A glutamate on one helix of ribosome-binding factor A from Entomospira stood out at the site studied here, where the starting antibody Fv met it with a lysine, an arginine and a tyrosine. All structures and binding effects described below were computed, and none was measured in a laboratory.

Target sequence: MNTRRQQRLASTIEQTIMLAISQGEIKDPRVKSEIVITEIDLARDMSQVKVYVGSYLSKDELERAVEGLNSASGLMRSILGRVLQTKQTPRPIFIMDERLKEGFYLGKKIVQANRAAGITEEDVKKAQAEGFGQE

Starting Fv: VH: EVQLVESGGGLVKPGGSLKLSCAASGFTFSNYAMSWVRQSPEKRLEWVATIKASGSQTYYPDSVKGRFTISRDNAKNTLYLQMSSLRSDDTAIYYCTRASLGSRAMDYWGQGTILTVSS VL: DIVVTQSPKFMSTSAGDRVSITCKARQDILSLLNWYQQKPGQSPKLLIYRASTRHTGVPDRFTGSGSGTDFTLTISSVQSEDVADYFCQQGLLYPFTFGAGTKLELK

In silico complex, binder last:
Amino acid sequence: MNTRRQQRLASTIEQTIMLAISQGEIKDPRVKSEIVITEIDLARDMSQVKVYVGSYLSKDELERAVEGLNSASGLMRSILGRVLQTKQTPRPIFIMDERLKEGFYLGKKIVQANRAAGITEEDVKKAQAEGFGQE
Amino acid sequence: EVQLVESGGGLVKPGGSLKLSCAASGFTFSNYAMSWVRQSPEKRLEWVATIKASGSQTYYPDSVKGRFTISRDNAKNTLYLQMSSLRSDDTAIYYCTRASLGSRAMDYWGQGTILTVSS
Amino acid sequence: DIVVTQSPKFMSTSAGDRVSITCKARQDILSLLNWYQQKPGQSPKLLIYRASTRHTGVPDRFTGSGSGTDFTLTISSVQSEDVADYFCQQGLLYPFTFGAGTKLELK
């Protein structure tokens, strides 16, 4: 399978999944609106497709949505099978986009370091207001 | 702060070719999908192309598919639009835009560069 | 293609008035509807994303509402700097599509 064909299949997969969500085909209540696909990584052997998702939902809400999407993976594969017209239908695997996680991860490290030193969120806000670390 | 600066616009005859560039700064360019959007002389906005953050996927409307190629160089923080087989109805202001991670909104726009296709 | 239809095309109003602009999608687009403001001689700027969330720096007199197919941008007390063209855009499916625009003027 050449790269151009793989790119066309990945595009069809993205559009099919976005449409299925918008039409309410995924009944899991964790899979609510405001999920967007940020990247698609289709395996060359067509065994699986990694579907990266983003949202401005809270991290917990996005994680729960990813769990709901993965619990519906069989339904999604069936939907893809009707559309792709290929010999093998890839199994979708939904993954939270790590670029959102990078922002969360940096915030978590700061909070943990402050707690170990006995610094609270109020202390940090006070320092920011009063000019912490200038000069 | 996010900055997008387009360049490469000009006057081209029908059938001609032109390549636009967009220099990006103030954000992690390789994390964001990028798009080109054009504005006609009648001020209508038309999405023209999107490229995913990794460069793995590109998307076009039928109006430009096969004639335009979006590309990116993540090492140089630069977005490109290669245009060929240009027609008079490609005359527009071309904007470089950044896609938001969670909404597919174009959250930042450049100042635009002008393409005029005229015989 | 998901057509989005914007109305009114033109609006003339007085400073301090409340105005509303509508955008209708031909099919359900969830909340993936965005609003842009373009002041004379400037590039478009994101105003509202995901139907109702203000972009950074947008005054709270701008509110977005709606979901599914029907969306509204409301300016609660129009100011002179709000003279602009306003565009909606759907972000659910490629090709992304824009409304035709609404020109807001002051009397």
């Amino acid at each position: 399978m050449n790269t151009r064909r793989q790119q066309r299949l990945a595009s069809t997969i993205e559009q099919t999944i976005m449409l299925a969500i918008s039409q309410g085909e995924i009944k899991d209540p964790r899979v609510k609106s405001e999920i967007v696909i940020t990247e698609i990584d289709l395996a060359r052997d067509m065994s699986q497709v990694k579907v990266y998702v983003g949202s401005y939902l809270s991290k917990d809400e996005l994680e729960r949505a990813v769990e709901g999407l993965n619990s519906a993976s069989g339904l999604m594969r069936s939907i893809l099978g009707r559309v792709l017209q290929t010999k093998q239908t890839p199994r979708p695997i939904f993954i939270m986009d790590e670029r959102l996680k990078e922002g969360f991860y940096l915030g978590k490290k700061i909070v943990q370091a402050n707690r170990a030193a006995g610094i609270t969120e109020e202390d940090v806000k006070k320092a920011q207001a009063e000019g912490f670390g200038q000069e | 702060e996010v900055q997008l600066v387009e360049s490469g616009g000009g006057l081209v005859k029908p059938g001609g070719s032109l390549k636009l560039s967009c220099a990006a700064s103030g954000f992690t360019f390789s994390n964001y999908a990028m798009s080109w959007v054009r504005q006609s002389p009648e001020k209508r906005l038309e999405w023209v192309a999107t490229i995913k953050a990794s460069g793995s996927q590109t998307y076009y409307p039928d109006s430009v598919k096969g004639r335009f190629t979006i590309s990116r160089d993540n090492a140089k923080n630069t977005l490109y639009l290669q245009m060929s087989s240009l027609r008079s109805d490609d005359t527009a202001i071309y904007y470089c835009t950044r896609a938001s991670l969670g909404s597919r909104a174009m959250d930042y726009w450049g100042q635009g560069t002008i393409l005029t296709v005229s015989s | 293609d998901i057509v989005v239809t914007q109305s009114p095309k033109f609006m003339s109003t007085s400073a301090g008035d409340r105005v509303s602009i509508t955008c209708k999608a031909r099919q359900d687009i969830l909340s993936l509807l965005n609003w842009y403001q373009q002041k004379p001689g400037q590039s478009p700027k994101l105003l509202i994303y995901r139907a109702s969330t203000r972009h950074t720096g947008v005054p709270d007199r701008f509110t977005g509402s709606g979901s599914g197919t029907d969306f509204t941008l409301t300016i609660s007390s129009v100011q002179s700097e709000d003279v602009a063209d306003y565009f909606c855009q759907q972000g659910l499916l490629y090709p992304f599509t824009f409304g035709a625009g609404t020109k807001l003027e002051l009397k």

Residues are numbered sequentially along each chain, without an antibody numbering scheme. The glutamate, target E14, formed salt bridges with heavy K52 and R104 and a hydrogen bond with heavy Y59. Nearby, CDR-H2 hydrogen-bonded to E39 on a target strand, CDR-H3 reached target R99 and L100, and the light chain lay across target Q15, L19, S22 and Y56.

The first design, heavy N31->P, G102->L and R104->V, was a large predicted loss for binding. In CDR-H3, arginine had paired with target E14, bonded to the I37 backbone and packed against M18 and V36. The short, uncharged valine kept no steady contact, a plausible cause of the loss. Heavy L102 only grazed the target, P31 in CDR-H1 added a backbone hydrogen bond to target R99, and the pose shifted.

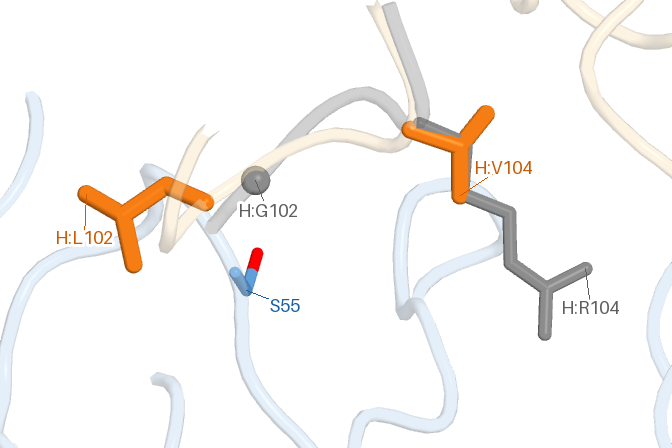
Heavy G102->L and R104->V are shown near target S55, with old side chains in gray, new ones in orange and target residues in blue. In every panel, a dashed line is a polar contact in that particular model; only those that persist from model to model count as bonds in the text.

Versus the best design so far, still the starting Fv, heavy N31->H, G102->S and R104->Y was predicted to bind worse. Tyrosine preserved hydrogen bonds to target E14 and I37 but could not supply a salt bridge. Heavy H31 bonded to target R99 and E102, and heavy S102 packed against target S55 and Y56. These additions apparently did not offset the missing charge and the loss of CDR-H2 backbone bonds to target E39.

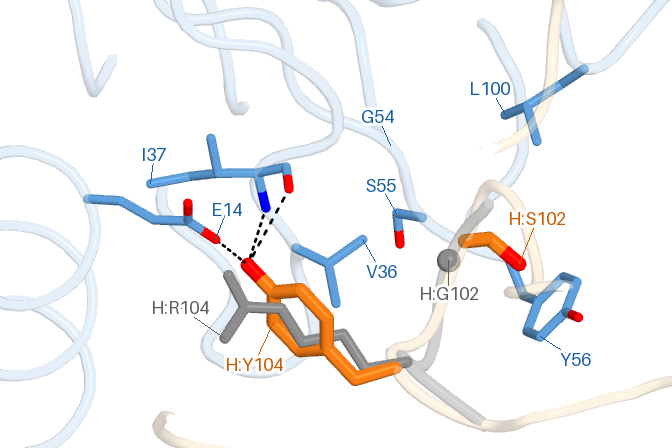
Heavy R104->Y and G102->S are shown with target E14, V36, I37, S55 and Y56.

With heavy T58->A and G102->R and light D28->M, predicted binding worsened sharply. The original residues, in CDR-H2, CDR-H3 and CDR-L1 respectively, had touched the target lightly or not at all. The variant could not be placed reliably, so contacts offered no explanation.

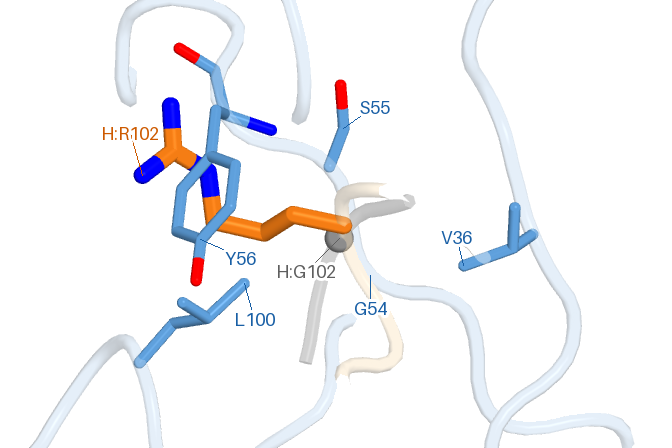
Heavy G102->R is laid onto the earlier pose beside target V36, S55, Y56 and L100.

The pair heavy N31->L and S103->G was a large computed loss. Asparagine had rested against target R99, whereas leucine merely brushed target G103. The pose moved, and heavy L101 lost target L100 while picking up Y56. Heavy S103 had made little contact, but a glycine there may have loosened CDR-H3.

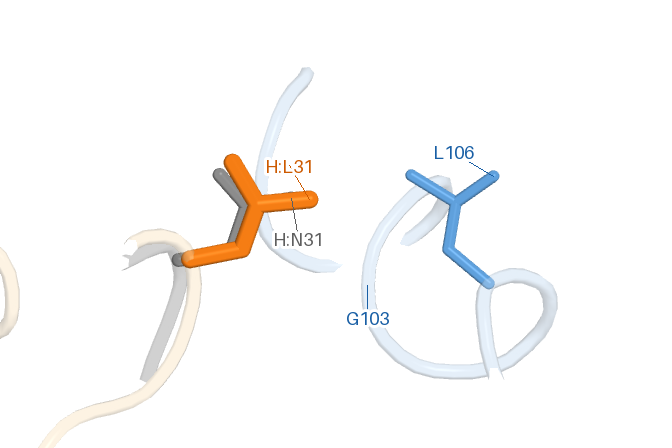
Heavy N31->L is shown near target G103 and L106.

Against the best design so far, heavy K52->Y and L101->V was expected to bind far worse. In CDR-H2, tyrosine reduced the salt bridge with target E14 to a hydrogen bond and gave up the bond to the I37 backbone. The shorter valine in CDR-H3 kept target L100 but exchanged R99 for T38 as the pose shifted. Both charge and reach may have mattered.

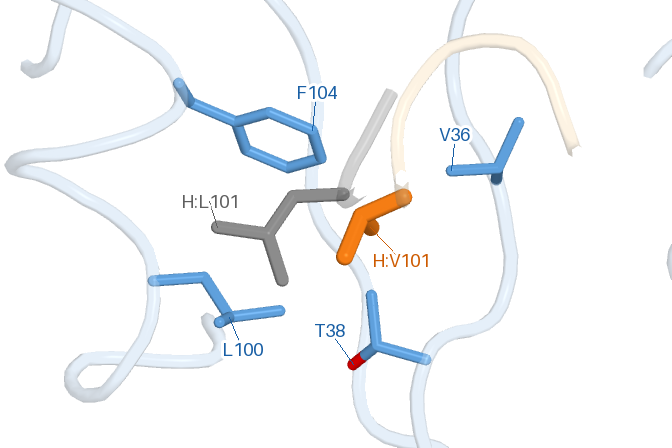
Heavy L101->V is shown among target V36, T38, L100 and F104.

For heavy Q57->S and L101->G with light Y94->H, the predicted verdict was much weaker binding. No dependable pose emerged. Heavy Q57 in CDR-H2 had been peripheral, so likelier causes were removal of the leucine against target R99 and L100, or replacement of the CDR-L3 tyrosine against target Q15.

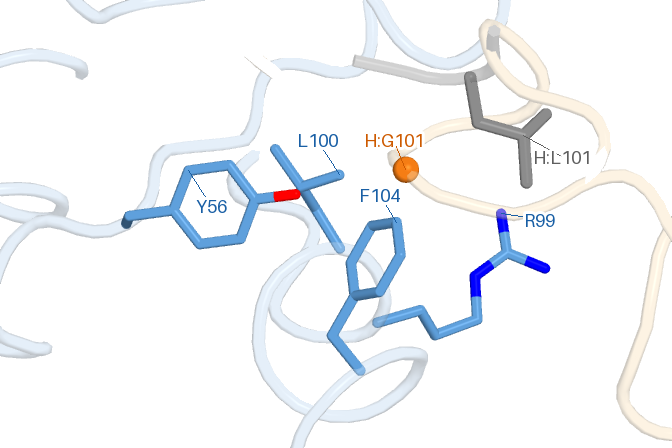
Heavy L101->G is shown with target Y56, R99, L100 and F104.

Light D28->N, L32->T and L92->F together were a predicted loss for binding. In CDR-L1, leucine had packed against target V36, but the smaller, polar threonine made no steady contact, nor did light N28. Heavy R104 also lost V36. Light F92 in CDR-L3 packed against target L19 in place of S22. Uncovering the hydrophobic V36 was a plausible cost.

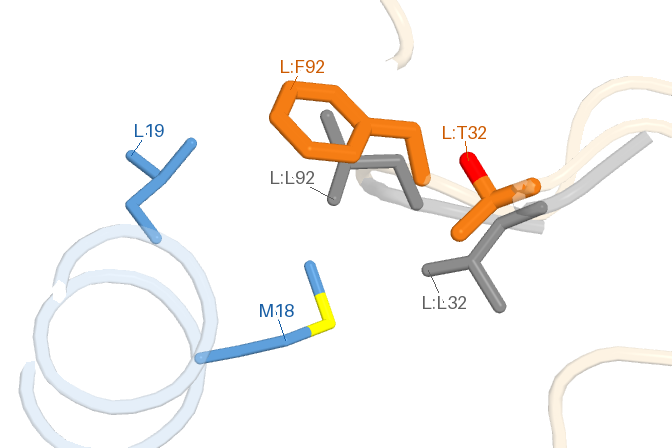
Light L92->F and L32->T are shown beside target M18 and L19.

Compared with the best design so far, light Y49->T and Y94->S was modelled to bind far worse. The framework Y49 had packed against target Y56, and light Y94 against target Q15. The new pose was too uncertain to interpret, although two small side chains would be unlikely to cover the same surface as two aromatic rings.

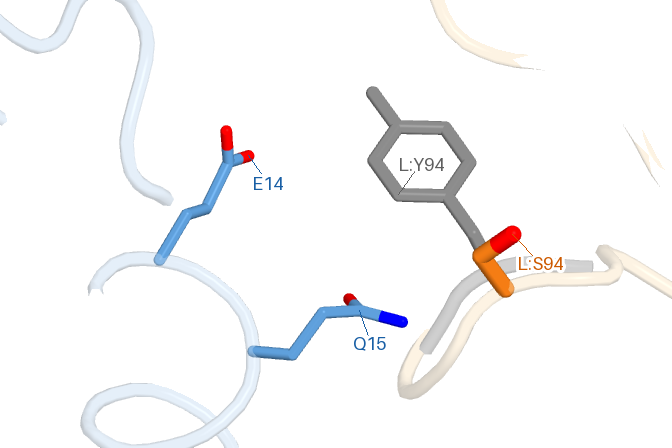
Light Y94->S is laid onto the earlier pose near target E14 and Q15.

Under heavy R104->N with light D28->L and L92->R, computed binding worsened. Light R92 packed against target M18 and hydrogen-bonded to S22 and the S33 backbone, while light L28 made no steady contact. Heavy N104, however, only skimmed target V36 and did not engage E14. As with valine and tyrosine there, the missing salt bridge probably contributed.

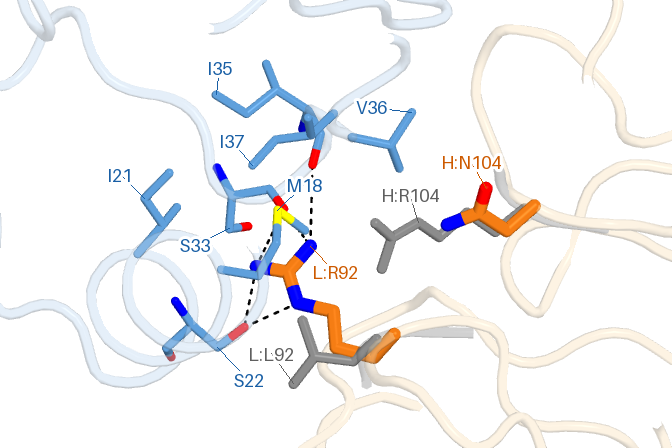
Light L92->R and heavy R104->N are shown with target M18, S22, S33, V36 and I37.

Heavy K52->Y with light Y94->R was a large predicted loss. Light R94 kept the contacts with target Q15 and added a salt bridge to E14 and a hydrogen bond to S11. Yet heavy Y52 again offered E14 only a hydrogen bond, the pose shifted, and heavy A53 and S54 lost their backbone bonds to target E39. The position of a positive charge thus seemed to matter as well as its presence.

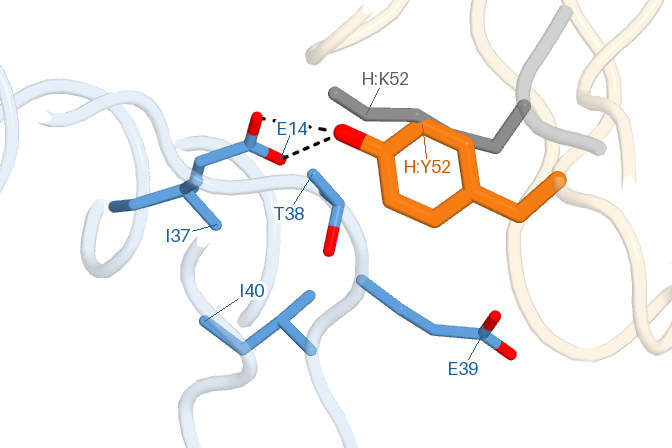
Heavy K52->Y is shown with target E14, I37, T38, E39 and I40.

Versus the best design so far, heavy L101->M and G102->K with light L30->T was predicted to bind better. Methionine retained the packing against target R99 and L100, and threonine in CDR-L1 retained target S22. Where glycine had only grazed the surface, lysine packed against target S55, Y56 and L100, probably through its long aliphatic stem. The pose shifted, and heavy Q57 bonded to the target Q7 backbone. No single substitution could be credited, especially since leucine, serine and arginine at heavy 102 had all appeared in poorer designs. All three substitutions were carried forward.

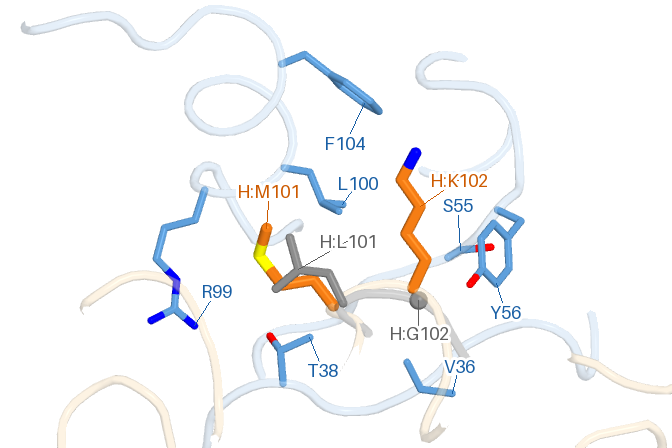
Heavy L101->M and G102->K are shown with target S55, Y56, R99 and L100.

On that new background, heavy N31->R and S54->K with light Y94->N sharply worsened predicted binding. Heavy R31 traded target R99 for a salt bridge with target E102. Heavy K54 lost serine's hydrogen bonds to target E39 despite its complementary charge, suggesting that this CDR-H2 position suited a small hydroxyl group. Light N94 kept the backbone bond to target Q15 but not the packing, and the pose moved.

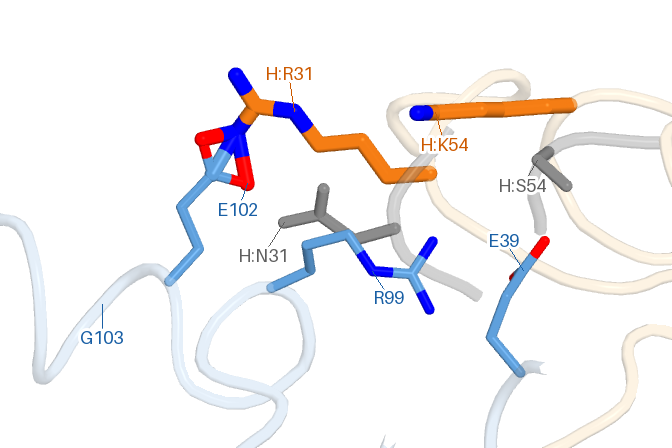
Heavy N31->R and S54->K are shown with target E39, R99, E102 and G103.

Light L32->F and T53->N were a predicted gain for binding. In the best design so far, light L32 had made only glancing contact with target M18 and V36, whereas the larger phenylalanine packed against both. Light N53 in CDR-L2 just reached target Y56, and heavy Q57 lost target Q7. Better coverage of the hydrophobic patch was the likelier explanation, consistent with the poorer design that had threonine at light 32. Both substitutions were kept.

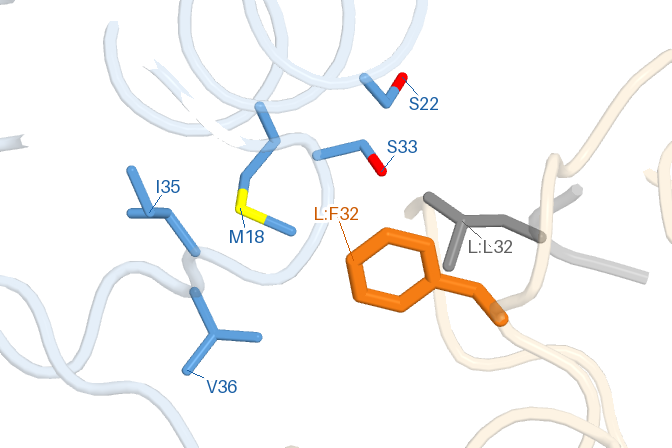
Light L32->F is shown with target M18, S22, S33, I35 and V36.

Relative to the best design so far, heavy S56->K and K102->G was expected to bind about equally well. Heavy K56 gave up serine's hydrogen bond to target E39. Glycine lost the packing of heavy K102 and the backbone bond it had by then formed with target Y56, while heavy K52 regained its bond to the target I37 backbone. The contacts did not fully explain the tie, which cautioned against treating heavy K102 as essential. Neither substitution was kept.

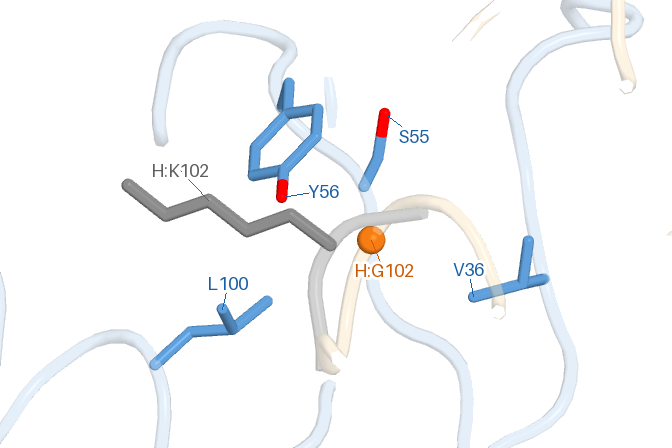
Heavy K102->G is shown with target V36, S55, Y56 and L100.

The best design overall carried heavy L101->M and G102->K and light L30->T, L32->F and T53->N. It was predicted to bind far better than the starting Fv, with a confidently modelled interface.

Final Fv: VH: EVQLVESGGGLVKPGGSLKLSCAASGFTFSNYAMSWVRQSPEKRLEWVATIKASGSQTYYPDSVKGRFTISRDNAKNTLYLQMSSLRSDDTAIYYCTRASMKSRAMDYWGQGTILTVSS VL: DIVVTQSPKFMSTSAGDRVSITCKARQDITSFLNWYQQKPGQSPKLLIYRASNRHTGVPDRFTGSGSGTDFTLTISSVQSEDVADYFCQQGLLYPFTFGAGTKLELK

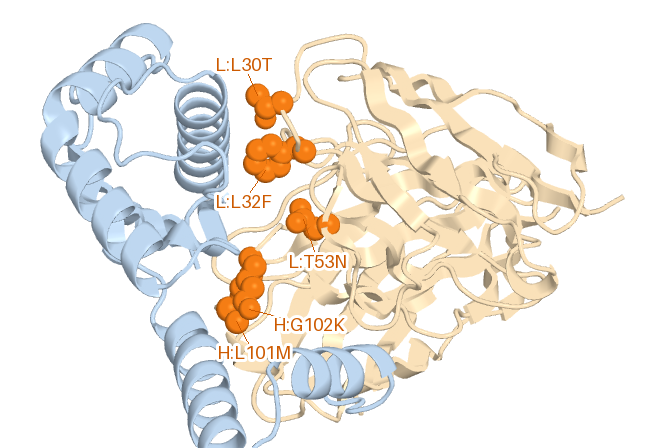
The final complex is shown with the target in pale blue, the binder in pale orange and the side chains that differ from the start as orange spheres.

The predictions favored long, positive side chains at heavy 52 and 104 around target E14, supported by heavy Y59, and a small hydroxyl at heavy 54 against target E39. They favored an aromatic ring at light 32 over target M18 and V36, tyrosines at light 49 and 94 against target Y56 and Q15, and leucine or methionine at heavy 101 against target R99 and L100. Heavy N31 was best left alone, while either lysine or glycine appeared workable at heavy 102. Because the substitutions came in groups, these preferences remained inferences. The changes to avoid were neutralizing the partners of E14, shrinking the main packing residues, and trading established contacts for new salt bridges elsewhere.